Reading the interface between a minibinder and a Rhodococcus monooxygenase

The starting design is a 63-residue minibinder that rests its second and third helices against a helical face of its target, antibiotic biosynthesis monooxygenase from Rhodococcus. Every structure and outcome here comes from computer prediction, and none has been measured in a lab.

Target sequence: MIYEHAHITIDTDKRTDFEETFAWAKKYLLDANGGKTVELVRSIDHSGHYLLRVGWDSVEDHTVVFASSTNGKLLAAAIGDFFTETPYVVHFEETVV

Starting design: SLVKAIFDALGLGNVTPRELAEKMWDLQQFLEGQGVSKADADDVVDAVFDYYDAVQEEKRRAQ

Predicted structure:
Amino acid sequence: MIYEHAHITIDTDKRTDFEETFAWAKKYLLDANGGKTVELVRSIDHSGHYLLRVGWDSVEDHTVVFASSTNGKLLAAAIGDFFTETPYVVHFEETVV
Amino acid sequence: SLVKAIFDALGLGNVTPRELAEKMWDLQQFLEGQGVSKADADDVVDAVFDYYDAVQEEKRRAQ
Repeated sequence: MIYEHAHITIDTDKRTDFEETFAWAKKYLLDANGGKTVELVRSIDHSGHYLLRVGWDSVEDHTVVFASSTNGKLLAAAIGDFFTETPYVVHFEETVV
Repeated sequence: SLVKAIFDALGLGNVTPRELAEKMWDLQQFLEGQGVSKADADDVVDAVFDYYDAVQEEKRRAQ
């Protein structure tokens, strides 16, 4: 399992709406081939910043399969208009220690 | 066409992208619940999504 980390920035006055939207829209990630876990956490340090952490079976399941899938299009339609800038996305292996 | 029939039945002409996403999830669940394969349900949902995009593009040109 590998972990996508997406750093999301939104307008702070949209936080409640974004969180409510993501609560139902996360199913597009959980229903995706290879999608296993989904967590959305608020930054303590930067208002309106979130970390989206998604567990995938492989990086390709995220960056190739999901990115071109129906679920990927629908997630983007649900939440994409909240972003004030392009999310910063990186991937990590499982815990080494 | 079947895609247009679905589009009209679900009232998709005046929905936001967020509302579209909600209705497409419901459509996908309905189709799979009727025994449609996930792959075929995805194809239907994708076709309806593309039809919505075309309708929205035509609306922008008319304004």

Along the binder's second helix, R18 reaches target D17 and T21, while P17, A21, E22, M24 and W25 cover a patch that includes target W24, Y28, L74 and A77. Along the third, D42 and V45 meet target T70, F49 lies across target K73, L74 and A77, and D46 and D50 pair with target K73. Each candidate is built on the best design so far, called the reference, and compared with it. Replacements are always in the binder.

D42 begins against target T70. Is predicted binding preserved in the D42N candidate? Preserved and improved. The asparagine keeps that contact, and binder A21 shifts from target W24 toward A77. A neutral amide may sit more comfortably than a charged carboxylate beside threonine. D42N enters the reference.

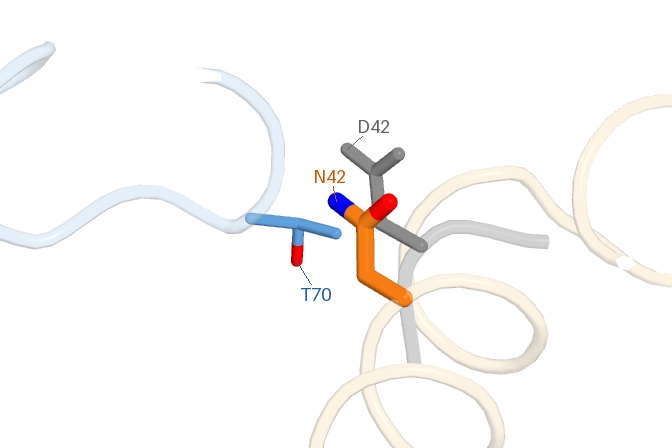
D42N beside target T70, with the old side chain gray, the new one orange and target residues blue. In every panel, a dashed line is a polar contact in that particular model; only those that persist from model to model count as bonds in the text.

E22 leans on target W24. Does E22P compromise predicted binding? Yes, severely. Proline still meets W24, but binder A21 loses target A77 and N42 loses target T70. Proline can strain a helix, though these contacts do not establish why the cost is so large here.

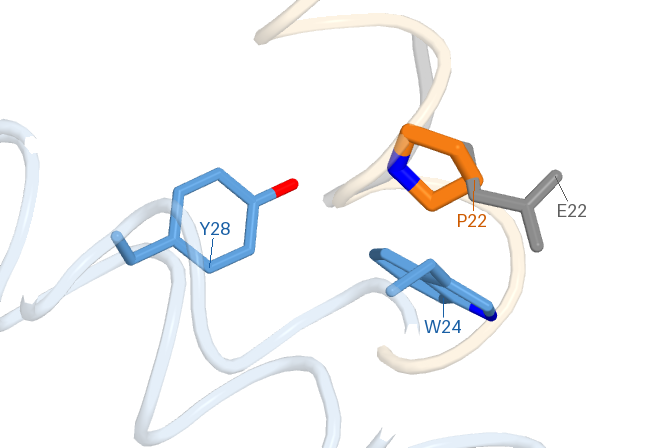
E22P with target W24 and Y28.

K38 forms a salt bridge with target D31. Is K38H bad news for the interface? Yes, predicted binding suffers. Histidine only grazes D31, and binder N42 and V45 both leave target T70. Shorter and mostly uncharged, histidine is probably a poor partner for this aspartate.

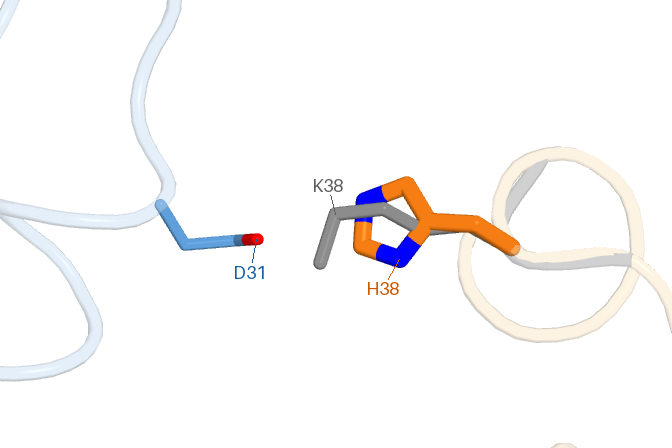
K38H near target D31, with the old binder laid onto the new pose.

P17 touches target A77, R18 bonds to target D17 and T21, E22 meets target W24, and F49 covers target K73, L74 and A77. Is the interaction likely to be reinforced by P17L+R18Q+E22H+F49T? No, likely undermined, and badly. Glutamine turns to target A78, giving up the salt bridge, while threonine reaches only target T70 and K73. Losing both a charge pair and a large nonpolar side chain could explain it, but no replacement is isolated.

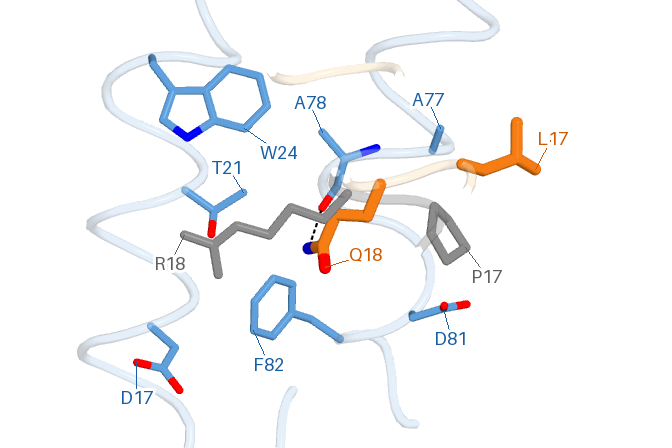
R18Q and P17L with target D17, T21, A77 and A78.

R18, E22 and F49 hold those same partners, and A21 nestles among target L74, A77 and A78. Does predicted binding survive R18L+A21M+E22Y+F49E? No, it is greatly reduced. The binder adopts another pose, with leucine near target H62, T63 and A67, tyrosine near target T86, P87 and V89, and glutamate without a lasting partner. Crowding at position 21 and charge at position 49 may both disfavor the original fit.

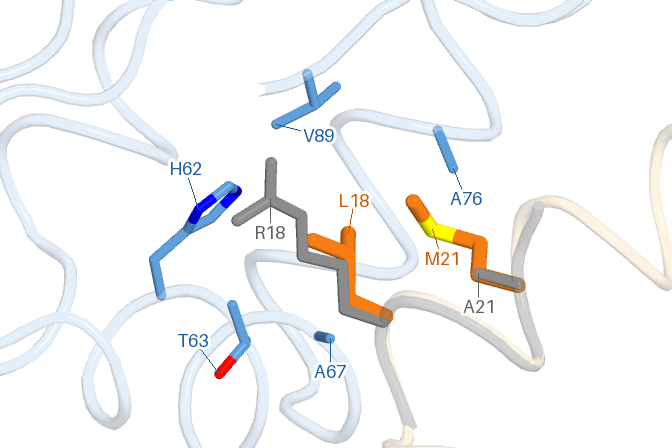
R18L and A21M near target H62, T63, A67 and A76, with the old binder laid onto the new pose.

D46 bonds to target T70 and K73, while P17, R18 and E22 lie by target A77, D17 and W24, respectively. Does P17K+R18Q+E22R+D46P weaken predicted binding? Yes, drastically. The binder can no longer be placed with confidence. Proline at 46 removes a salt bridge and may distort the third helix, but it is only one suspect.

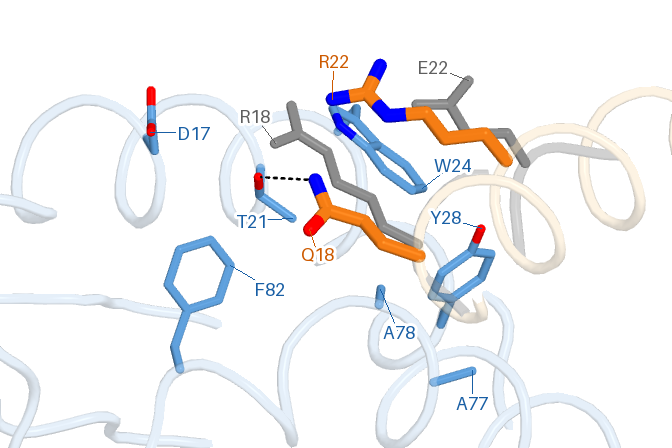
R18Q and E22R with target D17, T21, W24 and Y28.

N42 sits against target T70. Does N42A spell trouble? Yes, predicted binding falls. Alanine hardly reaches the threonine, suggesting that removing the original charge is not enough and that the position also needs some length or polarity.

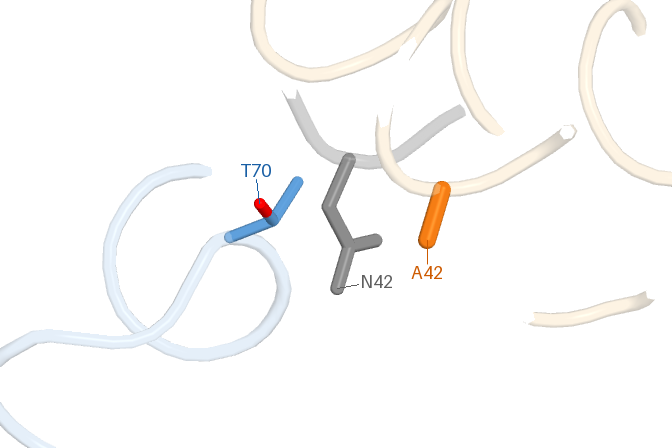
N42A beside target T70.

M24 touches target L74, P17 and F49 share target A77, and R18 pairs with target D17. Is P17E+R18K+M24Q+F49Y likely to strengthen the interaction? No, it is likely to be much weaker. No reliable binding arrangement emerges. Added polarity around the nonpolar L74 and A77 patch is a plausible cause, though the individual effects cannot be separated.

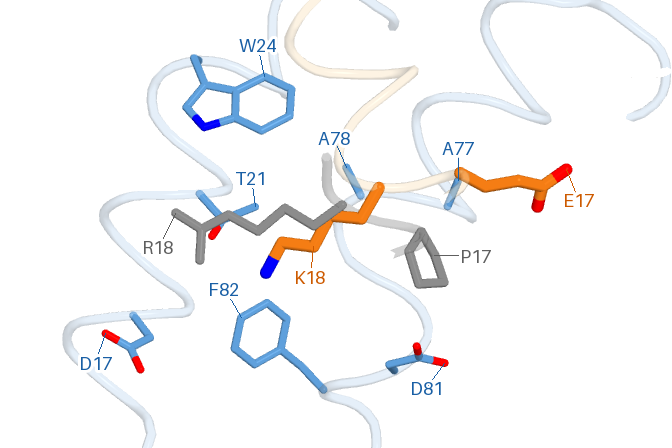
R18K and P17E with target D17, T21, A77 and D81.

F49 spans target K73, L74 and A77. Is predicted binding preserved with F49Y alone? No, it is reduced. Tyrosine keeps K73 and L74 but loses A77, and binder A21 and N42 also give up contacts. The added hydroxyl may be awkward on this largely nonpolar surface.

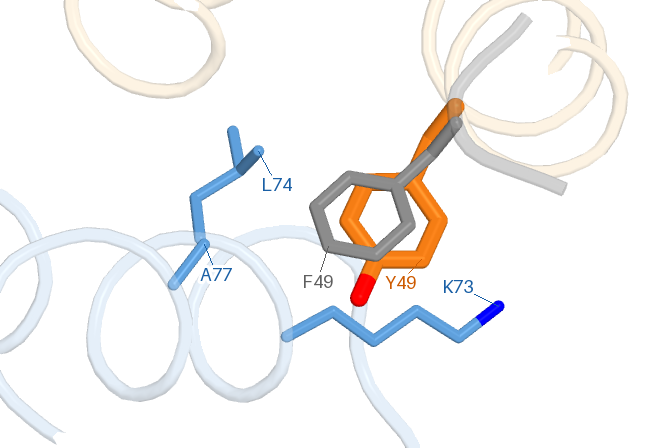
F49Y with target K73, L74 and A77.

K38 still pairs with target D31. Does K38R compromise predicted binding? No, it is a large improvement. Arginine keeps the salt bridge, while binder R18 gains target F82 and M24 slips off target L74. The broad guanidinium group probably engages the carboxylate with better reach and geometry than lysine does. K38R joins D42N in the reference.

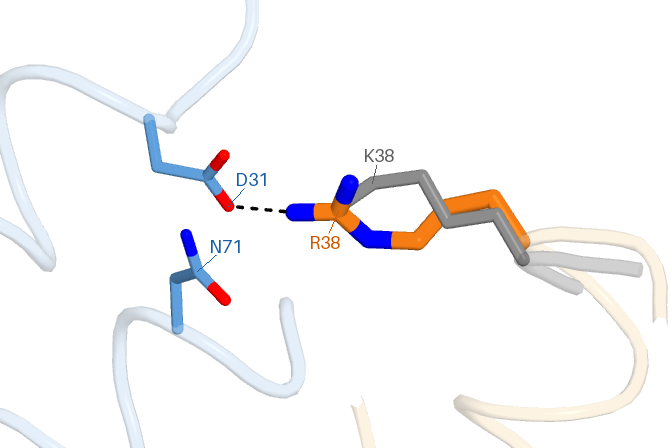
K38R with target D31 and N71.

R18 now links target D17, T21, W24, A78 and F82, and E22 bonds to target K27 and Y28 beside W24. V45 meets target T70, and F49 keeps its patch around target L74. Is R18K+E22W+V45Q+F49Y bad news? No, the prediction is about neutral. Lysine retains D17 and T21, tryptophan keeps only W24, glutamine adds L74, and tyrosine trades A77 for T70. Gains may offset losses, and the reference stays.

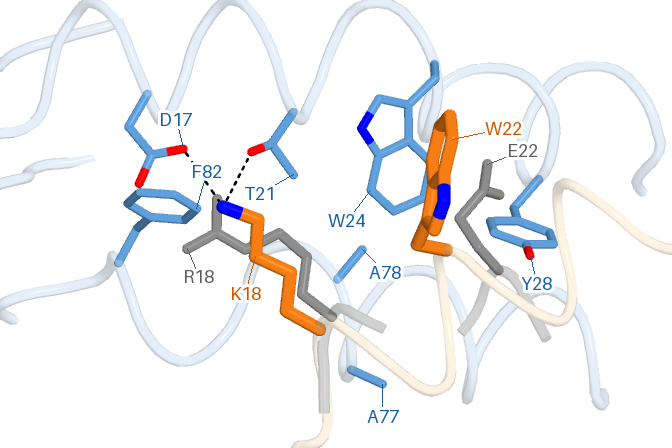
R18K and E22W with target D17, T21, W24 and Y28.

With R38 in place, E22 holds target W24, K27 and Y28. Is E22P likely to reinforce the interaction in this setting? No, it is again likely to undermine it heavily. Proline retains W24 but cannot make the salt bridge to K27 or the hydrogen bond to Y28. Those losses may matter when nothing compensates for them.

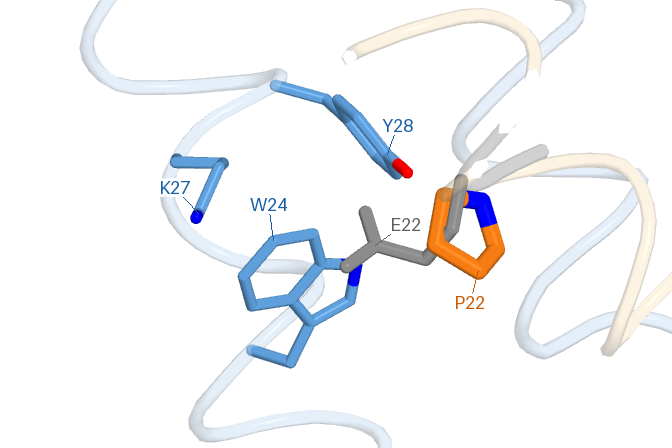
E22P with target W24, K27 and Y28.

F49 continues to cover target K73, L74 and A77. Does predicted binding hold up with F49W? No, it drops. Tryptophan reaches the same residues, while binder R18 loses target A78. The larger ring may nudge the helices out of position, although the contacts say little about the cause.

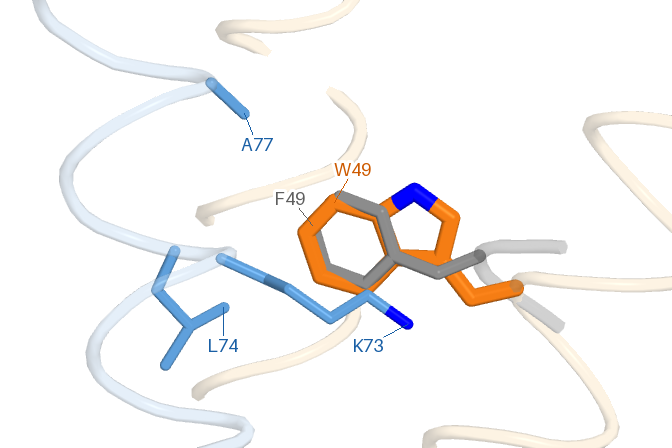
F49W with target K73, L74 and A77.

E22 has the same partners as before, target W24, K27 and Y28. Does E22Y compromise predicted binding? Yes, it does. Tyrosine meets only W24, and binder A21 loses its snug contact with target Y28 and L74. An aromatic neighbor for W24 apparently does not repay the lost polar bonds here.

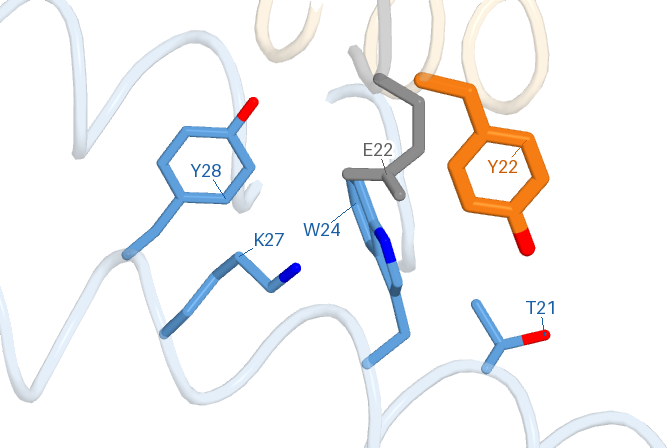
E22Y with target T21, W24, K27 and Y28.

Binder Q28 only brushes target D31, T70 and N71, V48 and Y51 have no steady partners, and E22 bonds to target K27 and Y28. Is E22P+Q28R+V48I+Y51R bad news? No, good news: predicted binding rises. Binder R28 forms a salt bridge with target D31 and a hydrogen bond with N71, and N42 gains a hydrogen bond to target T70. P22 touches target W24, while I48 and R51 stay clear of the target. The new bonds at 28 are the most visible explanation, but Q28R is not tested alone. All four replacements enter the reference, including the proline that is so costly by itself.

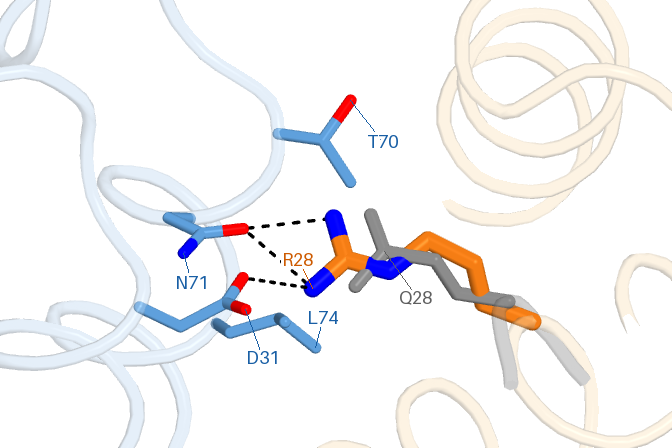
Q28R with target D31, T70, N71 and L74.

R18 lies against target T21, W24 and F82, M24 skims target L74, R28 bonds to target D31 and N71, and D46 to target T70 and K73. Is R18K+M24G+R28K+D46P likely to reinforce the interaction? No, likely to undermine it severely. The prediction finds no trustworthy placement. Glycine and proline could each destabilize a helix, and both candidates with D46P end this way, though always with other replacements present.

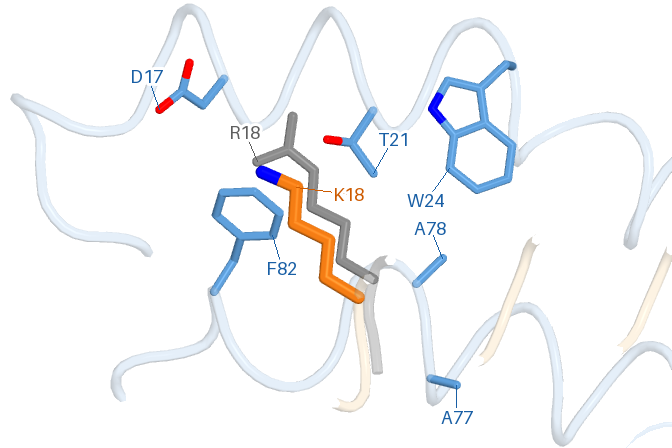
R18K with target D17, T21, W24 and F82.

P22 rests on target W24. Is predicted binding preserved in the P22R candidate? Yes, essentially preserved. Arginine also rests on W24, and binder R18 regains target D17 while losing F82. Position 22 seems not to need proline in this setting, but the reference keeps it.

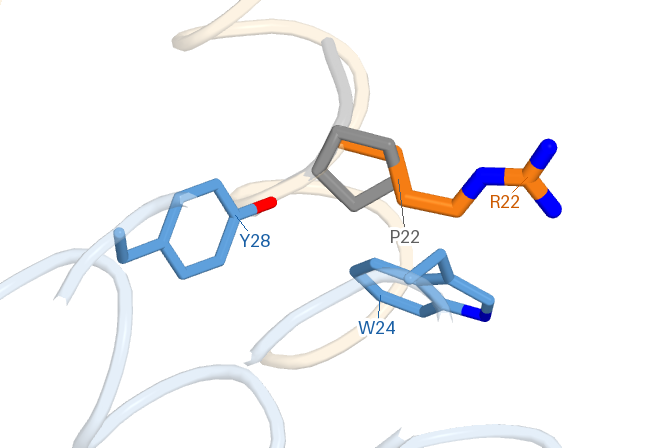
P22R with target W24 and Y28.

F49 again lies over target K73, L74 and A77. Does F49M compromise predicted binding? No, it roughly matches the reference. Methionine gives up A77, while binder A21, M24 and W25 close in on L74. A flexible nonpolar side chain seems able to stand in for the ring, and losing A77 need not be costly. F49 stays.

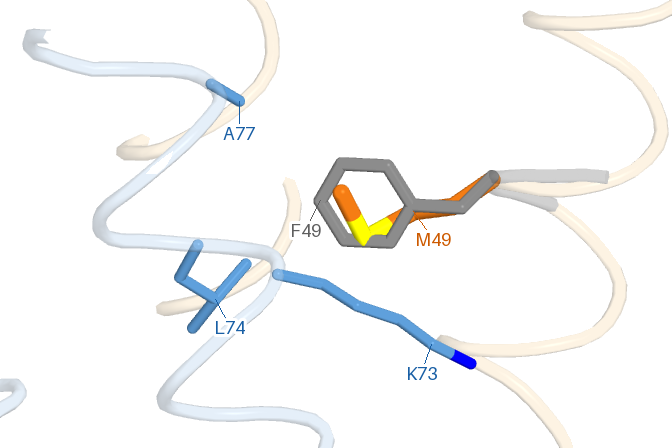
F49M with target K73, L74 and A77.

R18 hydrogen-bonds to target T21 and lies along W24 and F82. Is R18K by itself bad news? No, predicted binding is about unchanged. Lysine keeps close to all of them, exchanging the T21 hydrogen bond for a salt bridge with target D17. Either long, positive side chain appears to suit this spot, and R18 remains.

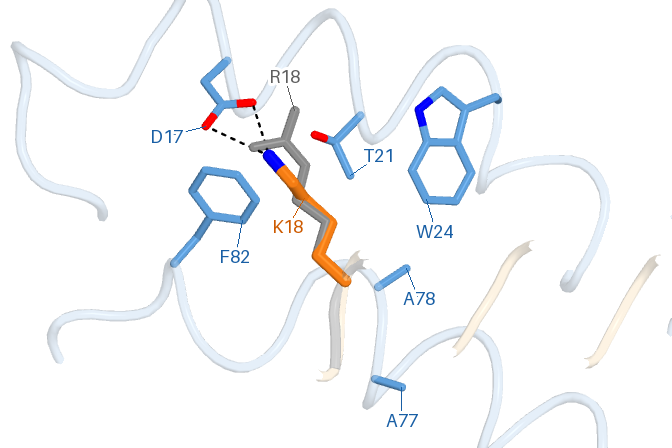
R18K with target D17, T21, W24 and F82.

The best design overall carries E22P+Q28R+K38R+N42 in place of D42, together with V48I+Y51R. Its interface is modelled with confidence, and its predicted binding is far better than that of the start.

Final design: SLVKAIFDALGLGNVTPRELAPKMWDLRQFLEGQGVSRADANDVVDAIFDRYDAVQEEKRRAQ

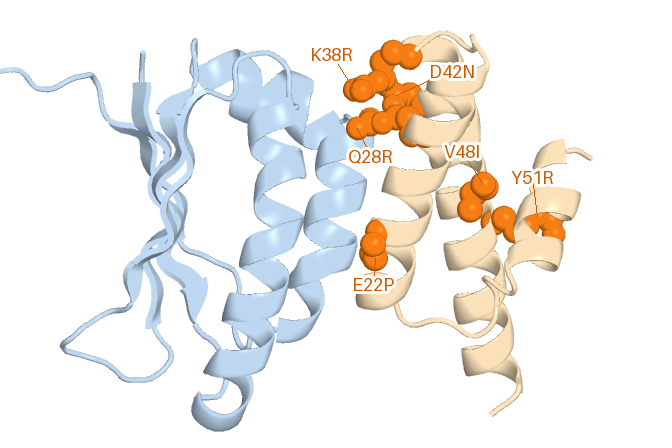
The final complex, with the target pale blue, the binder pale orange and side chains that differ from the start as orange spheres.

The predictions favor long, positive side chains facing target D31. Arginine at binder position 38 has the clearest support, and arginine at 28 adds bonds to target D31 and N71 as part of a favorable group. They favor asparagine over aspartate or alanine at 42, beside target T70, and accept arginine or lysine at 18, near target T21, W24 and F82. Position 49 is best served by a moderately large nonpolar residue, phenylalanine or methionine, over target K73 and L74.

The best design also keeps binder P17 and A21 against target A77, W25 across target K27, Y28 and D31, V45 on target T70, and D46 paired with target K73, though none is tested alone. Position 22, by target W24, depends on context: glutamate beats proline or tyrosine as single replacements, yet proline and arginine both serve once R28, I48 and R51 are present. The predictions discourage histidine at 38, tyrosine or tryptophan alone at 49, and combinations that put proline at 46 or strip several nonpolar contacts and charge pairs at once.